# Reading a Nanobody Interface on a C40 Peptidase

A phenylalanine sits at the end of a loop, just ahead of a strand, on the surface of a C40 family peptidase from Gilvibacter. The surrounding site is our target, and the binder is a 118-residue nanobody. The structures and binding effects that follow all come from computation; none has been measured.

Target sequence, possibly one domain of the protein: MKKYYLLPLLLLMIACGSKQNTRTSRTTKTTTRTTSSATNSNAKAEQIISYAKSFEGVKYRYGGTSRSGMDCSGLIFTAFKQAGFQLPRVSRDMATRGKAISLSQINPGDLLFFQTNKSRNVINHVGLIVSNSGGEISFIHATTSRGVIVSKLTENYWRSAFVGARRVL

Starting nanobody: QVQLVESGGGLVQAGGSLRLSCAASRSTNSVDIDGWYRQAPGKQRELVADILLDGSLNYADSVKGRFTIARDNAKNTAYLQMNSLKPEDTAVYYCNAKDYAVLRRELWGQGTQVTVSS

Computed backbone of the complex, before any changes:
Amino acid sequence: MKKYYLLPLLLLMIACGSKQNTRTSRTTKTTTRTTSSATNSNAKAEQIISYAKSFEGVKYRYGGTSRSGMDCSGLIFTAFKQAGFQLPRVSRDMATRGKAISLSQINPGDLLFFQTNKSRNVINHVGLIVSNSGGEISFIHATTSRGVIVSKLTENYWRSAFVGARRVL
Amino acid sequence: QVQLVESGGGLVQAGGSLRLSCAASRSTNSVDIDGWYRQAPGKQRELVADILLDGSLNYADSVKGRFTIARDNAKNTAYLQMNSLKPEDTAVYYCNAKDYAVLRRELWGQGTQVTVSS
């Protein structure tokens, strides 16, 4: 079989949860308004963030990359792909790309990586920073219980699971 | 690898002031210098001040109102301003950082001696 979607499914080793969502939505290309004074990377970050936010409320589905369901890295993969950036499909591989960035140096568009399974020492969750107002970091991610939502990094669960940040833009 | 370098320690009279600095040994974007600890002879290392995830400041009760932690993100340098020093503040002071280049990892400085004489 030469169909490429079997290969992407085999590469999807996401440990973001066990829930599945229906595949009912297609993401539309984001017509991100380019901010006039931003650099190309700032403009790209705003485009990617706007597109990722268009998936808010999409249900979680293991291996999903569409409005019918998304997993944590599927959301990030799809949002970056729409802007012309090819990321690895799984969160632990995404965590090897770009530059490691400390929390004092983050910007919107950076990726946050998490270890949500304490019995395994592996990155298994990823989110996209959407804002950093006054040191309050918010990120969009696909969750098993609530689908695609925006969360604050200061929430106890996410603070304790956080292990690193990357700038890929 | 990245090392933390403290400076600004020394001998000071009670009631005096010192300002400690801590910097990374080389430029990096993956290190947050966000804590100061101290260890007096025969005692365990204790927290003096740190910068929490949300940017808020946390102090040990024994130093509240006398010490101030600050971080200059552009210089990637942390400071501890120590005012109204007391003999019981005598200790080796260590800065502490988190390095995110490898799955969140703690870094410690070599320490700087602060001695407060009566």
């Amino acid at each position: 079989m030469k169909k490429y979607y079997l290969l992407p499914l085999l590469l999807l080793m996401i440990a973001c949860g066990s829930k599945q969502n229906t595949r009912t939505s297609r993401t539309t290309k984001t017509t991100t308004r380019t901010t006039s004074s931003a650099t190309n990377s700032n403009a790209k970050a705003e485009q990617i963030i706007s597109y990722a936010k268009s998936f808010e409320g999409v249900k979680y589905r293991y291996g999903g990359t569409s409005r019918s369901g998304m997993d944590c890295s599927g959301l990030i993969f799809t949002a970056f792909k729409q802007a012309g950036f090819q990321l690895p499909r799984v969160s632990r591989d995404m965590a090897t790309r770009g530059k490691a960035i400390s929390l004092s140096q983050i910007n919107p568009g950076d990726l946050l990586f998490f270890q949500t399974n304490k019995s395994r020492n592996v990155i298994n969750h990823v989110g996209l920073i959407v804002s950093n107002s006054g040191g309050e970091i918010s990120f969009i991610h696909a969750t098993t219980s609530r689908g695609v939502i925006v969360s604050k990094l200061t929430e106890n669960y996410w603070r304790s699971a956080f292990v690193g940040a990357r700038r890929v833009l | 690898q990245v090392q933390l370098v403290e400076s600004g320690g020394g001998l000071v009279q009670a009631g005096g002031s010192l300002r400690l600095s801590c910097a990374a040994s080389r430029s990096t974007n993956s290190v947050d210098i966000d804590g100061w600890y101290r260890q007096a002879p025969g005692k365990q290392r204790e927290l003096v001040a740190d910068i929490l995830l949300d940017g808020s400041l946390n102090y040990a009760d024994s130093v509240k109102g006398r010490f101030t932690i600050a971080r200059d993100n552009a210089k990637n340098t942390a400071y501890l301003q120590m005012n109204s020093l007391k003999p019981e503040d005598t200790a080796v002071y260590y800065c502490n950082a988190k390095d995110y280049a490898v799955l969140r990892r703690e870094l410690w400085g070599q320490g700087t001696q602060v001695t407060v004489s009566s």

Residues are numbered sequentially along each chain, without an antibody numbering scheme.

In the starting model, CDR1 meets the target's Ala100 and Ser102 through Ser104. In CDR2, Leu53 lies against the target's Leu103 and Arg159, while CDR3 reaches the target's Ser102, Ile123, Phe162 and Val163. Each step makes substitutions in the running best and is compared with it.

## 1. N29H and V31Q

Under N29H and V31Q, predicted affinity for the target goes down. In CDR1, Asn29 makes backbone-mediated hydrogen bonds with the target's Ser102, which Val31 only grazes. The variant cannot be placed reliably, so we have no new contacts to read. Larger side chains may disturb this loop, but we cannot say which substitution matters. The starting design stays.

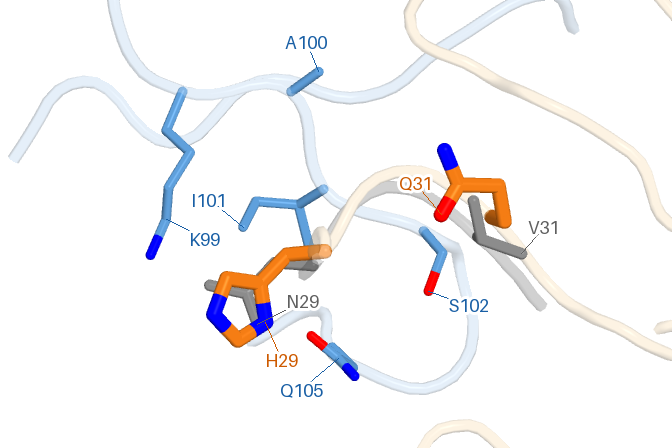
N29H and V31Q near the target's Ala100, Ile101 and Ser102, with old side chains gray, new ones orange and target residues blue. In every panel, a dashed line is a polar contact in that particular model; some don't hold up in repeat predictions, and the text doesn't count them.

## 2. S30P and G55N

S30P and G55N together favor binding in the model. Ser30 in CDR1 touches only the target's Ala100, whereas Pro30 spreads across Ala100, Ile101 and Ser102. Asn55 in CDR2 brushes the target's Gly135, where glycine had no steady contact.

Elsewhere, the binder's Tyr100 gains the target's Leu103, and Arg104 gains a hydrogen bond to the backbone of the target's Phe162. Asn29 loses its hydrogen bonds and Asp32 its packing with the target's Ser102. Proline's rigid, nonpolar ring plausibly suits this loop, although the credit belongs to the pair. Both substitutions enter the running best.

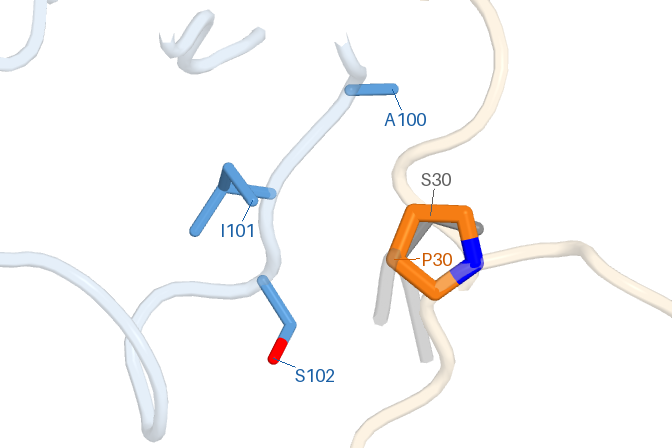
S30P beside the target's Ala100, Ile101 and Ser102.

## 3. R104A

The predicted grip of the R104A variant loosens sharply. Arg104 in CDR3 lies against the target's Phe162 and Val163 and hydrogen-bonds to the backbone of each. With alanine, no dependable binding arrangement emerges. This single substitution shows that the side chain matters, probably because arginine offers both a long packing surface and hydrogen-bond donors at its tip. Arg104 stays.

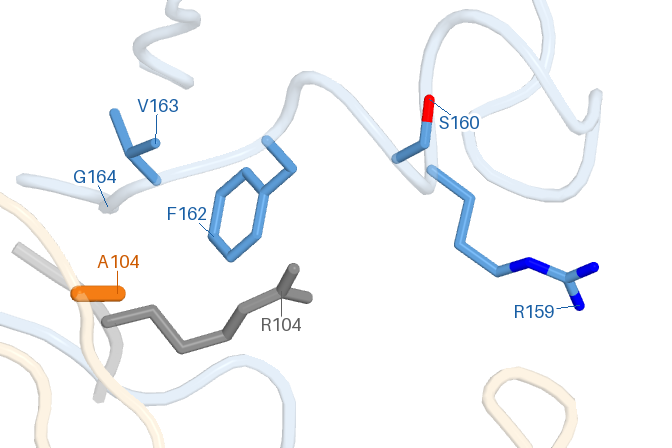
R104A near the target's Arg159, Phe162 and Val163.

## 4. L103I and R104A

Carrying L103I and R104A, the binder is expected to attach much less firmly. In CDR3, Ile103 meets the target's Ile123 and Val163 just as leucine does. Ala104 keeps the main-chain hydrogen bond with Val163, but loses the packing against Phe162 and Val163 and the bond to the Phe162 backbone. Given step 3, the missing arginine is the likely cause. Neither substitution is kept.

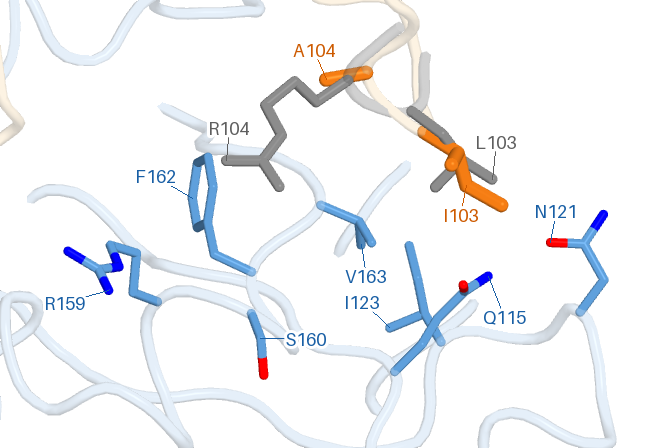
L103I and R104A beside the target's Ile123, Phe162 and Val163.

## 5. I33P

Under I33P, computed affinity falls steeply. Ile33 in CDR1 has no steady target contact, and the variant yields no trustworthy complex, so contacts do not explain the loss. Proline restricts the backbone and removes its amide hydrogen, which could distort the nanobody or misplace neighboring Asp32. We keep Ile33.

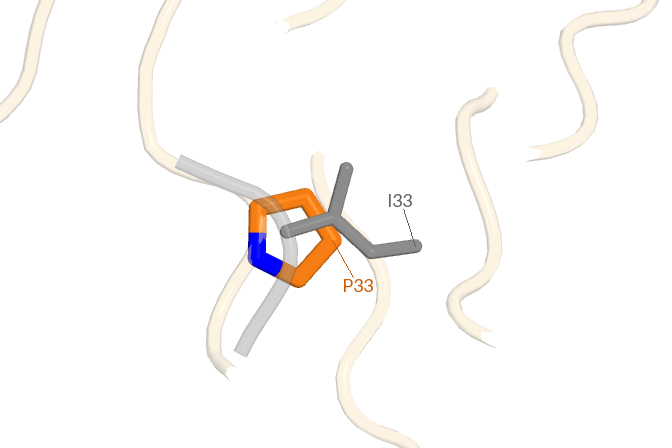
I33P, with no target residue close enough to be drawn.

## 6. D54G and R104A

The combination of D54G and R104A disfavors predicted binding. Asp54 in CDR2 skims the target's Gly134 and Gly135, and Gly54 skims only the latter. Ala104 retains its packing and backbone bond with the target's Val163 but loses Phe162.

The binder also shifts: Leu53 gains the target's Leu103, and Asp32 loses packing with the target's Ser104. That shift may explain why the penalty is milder than in steps 3 and 4. The running best is unchanged.

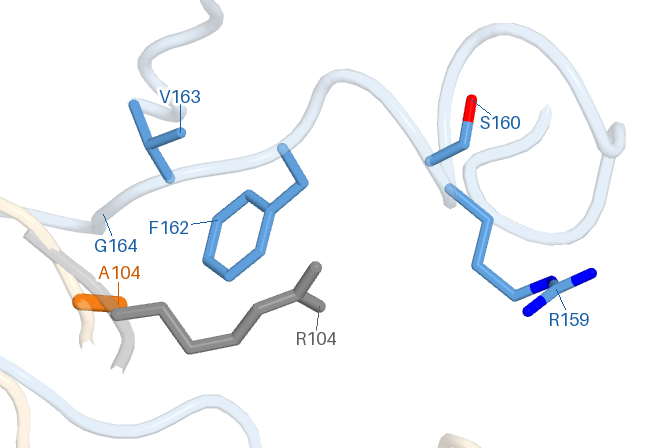
R104A beside the target's Phe162, Val163 and Gly164.

## 7. L53G and Y100F

With L53G and Y100F, the modelled grip loosens greatly. Leu53 in CDR2 rests against the target's Leu153, Thr154 and Arg159, while Tyr100 in CDR3 covers the target's Ser102, Leu103 and Phe162. The variant has no reliable placement. Glycine removes a whole hydrophobic side chain and phenylalanine removes a hydroxyl; either loss could contribute. Both substitutions are dropped.

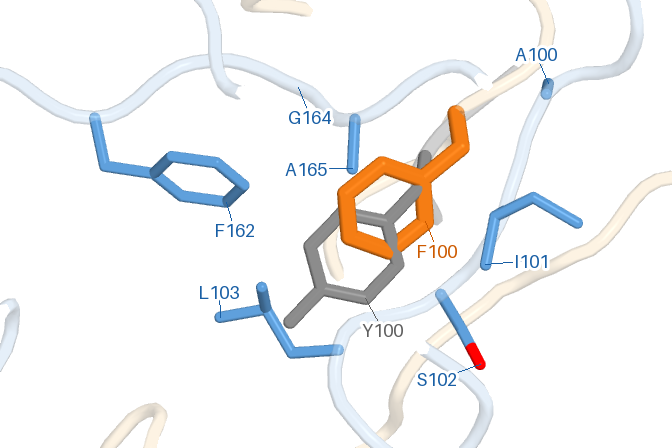
Y100F near the target's Ser102, Leu103 and Phe162.

## 8. L53I

Carrying L53I, the binder is predicted to attach more firmly. Ile53 keeps the target's Leu153 and Arg159 and trades Thr154 for the target's Leu103. The binder's Asp54 picks up Thr154 instead.

Leucine and isoleucine are the same size, so this isolated substitution is a lesson in shape. Branching nearer the backbone seems to fit the hydrophobic patch better. L53I joins the running best.

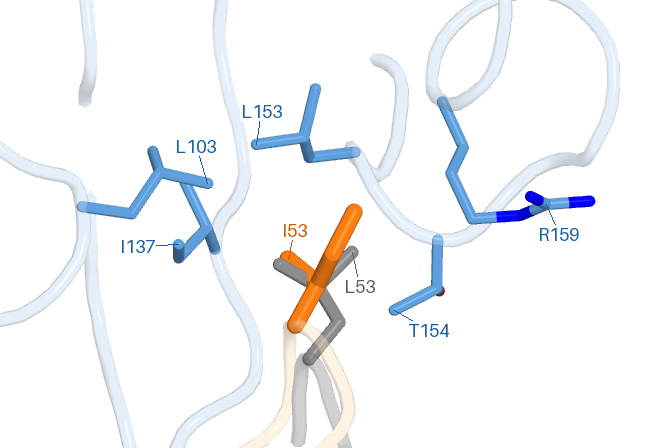
L53I among the target's Leu103, Leu153, Thr154 and Arg159.

## 9. R104T

Under R104T, predicted affinity drops heavily. Where Arg104 engages the target's Phe162 and Val163, threonine leaves the model without a convincing complex. Like alanine, it is uncharged and probably too short to cover that surface, and its hydroxyl appears to be no replacement. Arginine is retained.

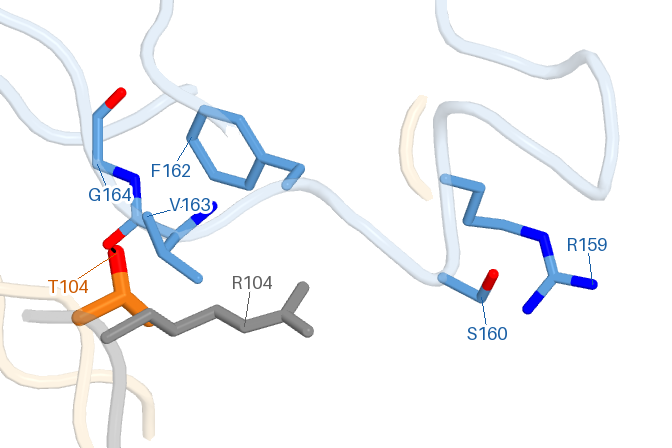
R104T near the target's Phe162 and Val163.

## 10. N55S and Y100F

N55S with Y100F strongly disfavors binding in the model. Ser55 brushes the target's Gly135 as asparagine does, and the binder's Phe100 keeps tyrosine's contacts with the target's Ser102, Leu103 and Phe162. Arg104 loses its packing against Phe162, but so small a change hardly explains the size of the drop. Both variants lacking the tyrosine hydroxyl fare badly, which suggests a role for it without isolating one. The running best stands.

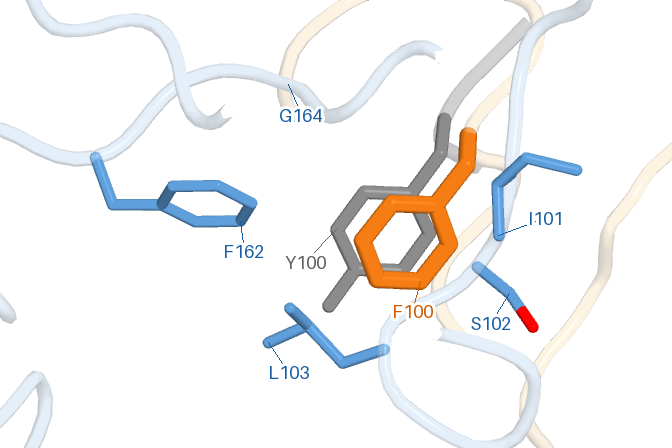
Y100F beside the target's Ile101, Ser102, Leu103 and Phe162.

## 11. E106D

The computed grip of the E106D variant neither tightens nor loosens appreciably. Neither glutamate nor aspartate at this CDR3 position has steady contact with the target. Shortening such a side chain while preserving its charge would be expected to matter little. Glu106 remains.

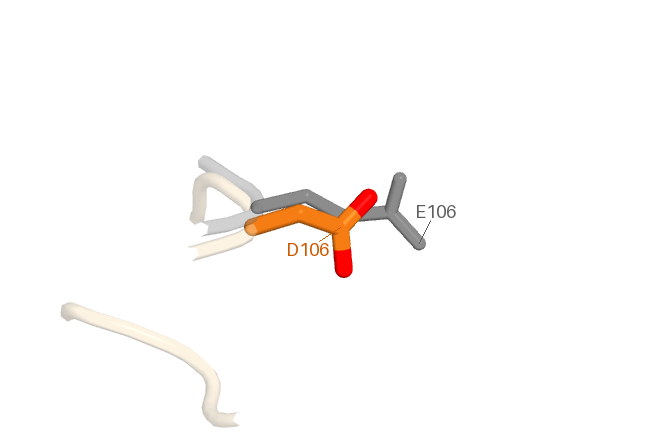
E106D, with no target residue near enough to appear.

## 12. D32L and D54E

Carrying D32L and D54E, the binder is expected to attach far less firmly. Asp32 in CDR1 hydrogen-bonds to the target's Ser102 and Ser104 and to the backbone of the target's Leu103 and Ser104. Asp54 lies against the target's Thr154. The variant cannot be positioned with confidence.

A carboxylate suits serine hydroxyls and the exposed amides at the start of a helix, and leucine's side chain can bond with neither. D32L is therefore the likelier culprit, though the longer Glu54 may contribute. Both aspartates stay.

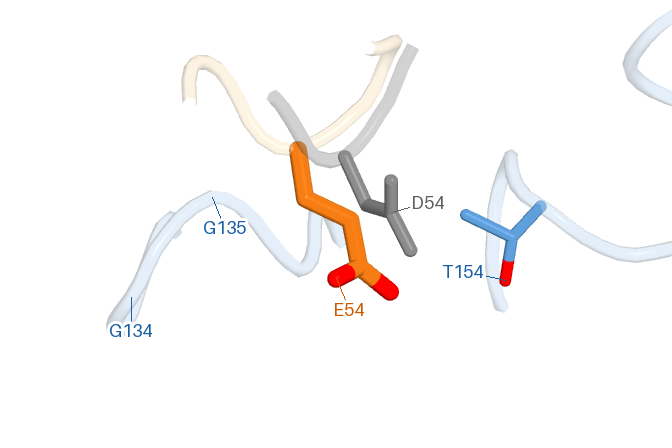
D54E near the target's Gly134, Gly135 and Thr154.

## 13. I53A and R104K

Under I53A and R104K, modelled affinity goes down sharply. Ile53 contacts the target's Leu103, Leu153 and Arg159, and Arg104 contacts the target's Phe162 and Val163; the variant settles into no credible arrangement. Alanine gives up most of the hydrophobic bulk, while lysine keeps the charge but lacks arginine's flat guanidinium group. We cannot separate these effects, and neither substitution is carried forward.

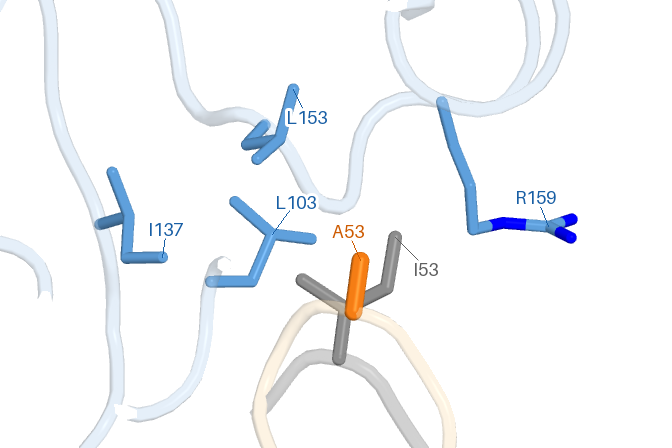
I53A near the target's Leu103, Leu153 and Arg159.

## 14. P30T and L103I

P30T with L103I has a roughly neutral influence on predicted binding. Thr30 keeps the target's Ala100 but loses Ile101 and Ser102, while the binder's Ile103 preserves contact with the target's Ile123 and Val163. Asn29 recovers its hydrogen bonds to the target's Ser102, Ile53 gains the target's Thr154, and Arg104 loses packing with the target's Phe162. These gains and losses may cancel. The running best does not change.

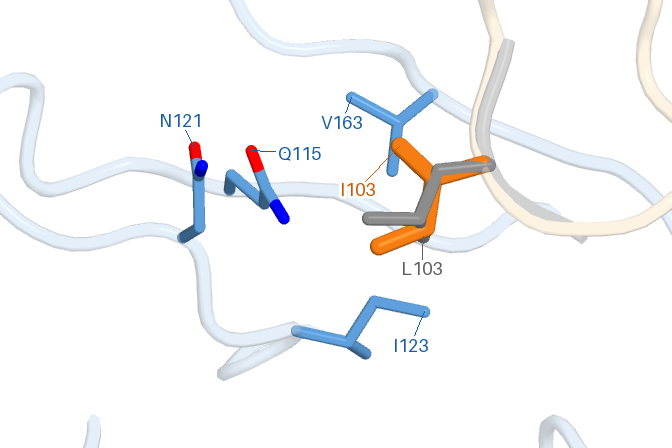
L103I beside the target's Ile123 and Val163.

## 15. L52K and L103I

With L52K and L103I, the predicted grip tightens. Position 52 in CDR2 has no steady target contact as either leucine or lysine, and Ile103 again meets the target's Ile123 and Val163. The binder's Tyr100 gains the target's Ile101, while Asp54 loses the target's Thr154 and Arg104 its bond to the target's Phe162 backbone.

The contacts offer no clear explanation. Lysine might act indirectly through charge or loop shape, but it is never tested alone. Both substitutions enter the running best.

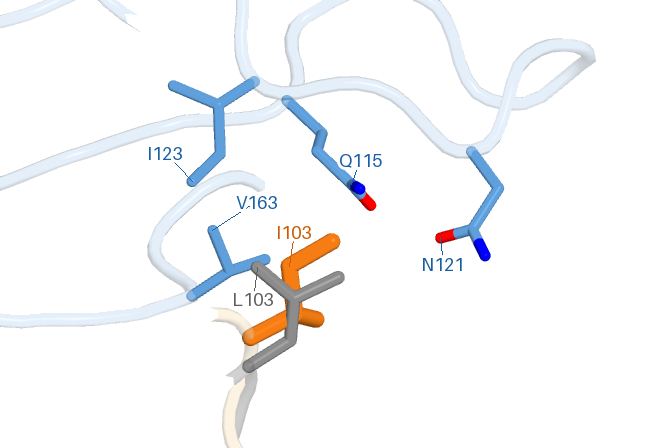
L103I near the target's Gln115, Asn121, Ile123 and Val163.

## 16. D54G and E106D

Carrying D54G and E106D, the binder is predicted to attach with about equal firmness. Gly54 grazes the target's Gly134 and Gly135, as Asp54 does, and also Thr154. Asp106 has no steady contact. Arg104 regains its bond to the target's Phe162 backbone, while the binder's Tyr100 loses the target's Ile101 and its Ile103 loses the target's Ile123. The aspartate at position 54 seems dispensable here, but neither substitution is kept.

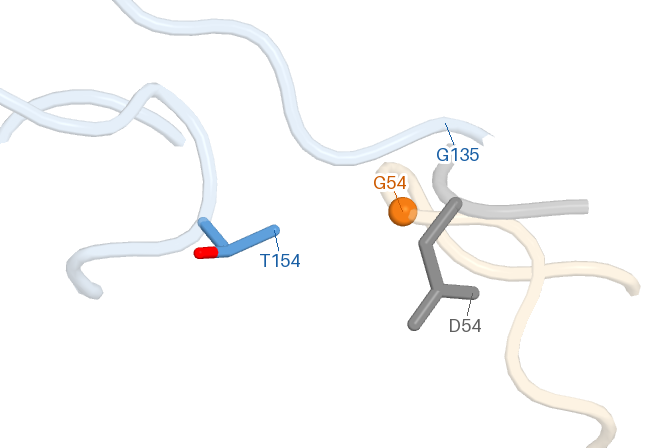
D54G beside the target's Gly135 and Thr154.

## What the target wants

The best design overall comes from step 15 and carries S30P, L52K, L53I, G55N and L103I. Its predicted binding is far better than the starting nanobody's, though its modelled interface is only moderately confident.

Final nanobody: QVQLVESGGGLVQAGGSLRLSCAASRSTNPVDIDGWYRQAPGKQRELVADIKIDNSLNYADSVKGRFTIARDNAKNTAYLQMNSLKPEDTAVYYCNAKDYAVIRRELWGQGTQVTVSS

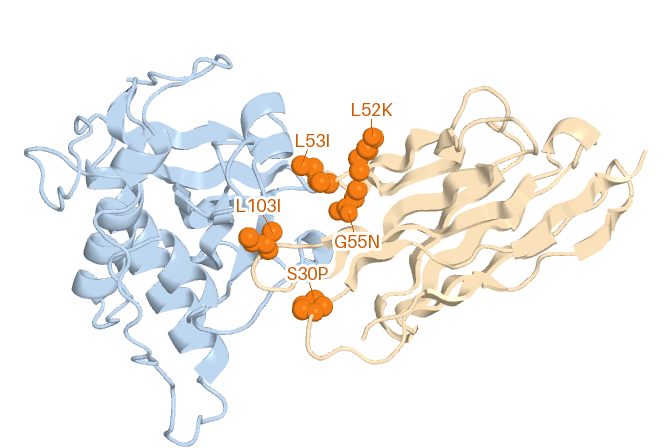
The whole final complex, with the target pale blue, the binder pale orange and side chains that differ from the start as orange spheres.

In CDR1, the predictions favor aspartate at position 32, hydrogen-bonded to the target's Ser102 and Ser104. Proline at position 30 suits the target's Ala100 to Ser102 loop, though threonine appears tolerable. In CDR2, they favor a branched hydrophobic residue at position 53, preferably isoleucine, against the target's Leu103, Leu153, Thr154 and Arg159.

In CDR3, they favor tyrosine at position 100 beside the target's Leu103 and Phe162, isoleucine or leucine at 103 against the target's Ile123 and Val163, and arginine at 104 along the target's Phe162 and Val163. Binder positions 54 and 106 appear to allow some freedom.

The predictions argue most directly against short side chains at binder position 104 and proline at 33. On the weaker evidence of paired substitutions, they also discourage shrinking residue 53, making residue 32 hydrophobic, removing the Tyr100 hydroxyl, putting lysine at 104, or enlarging residues 29 and 31 together.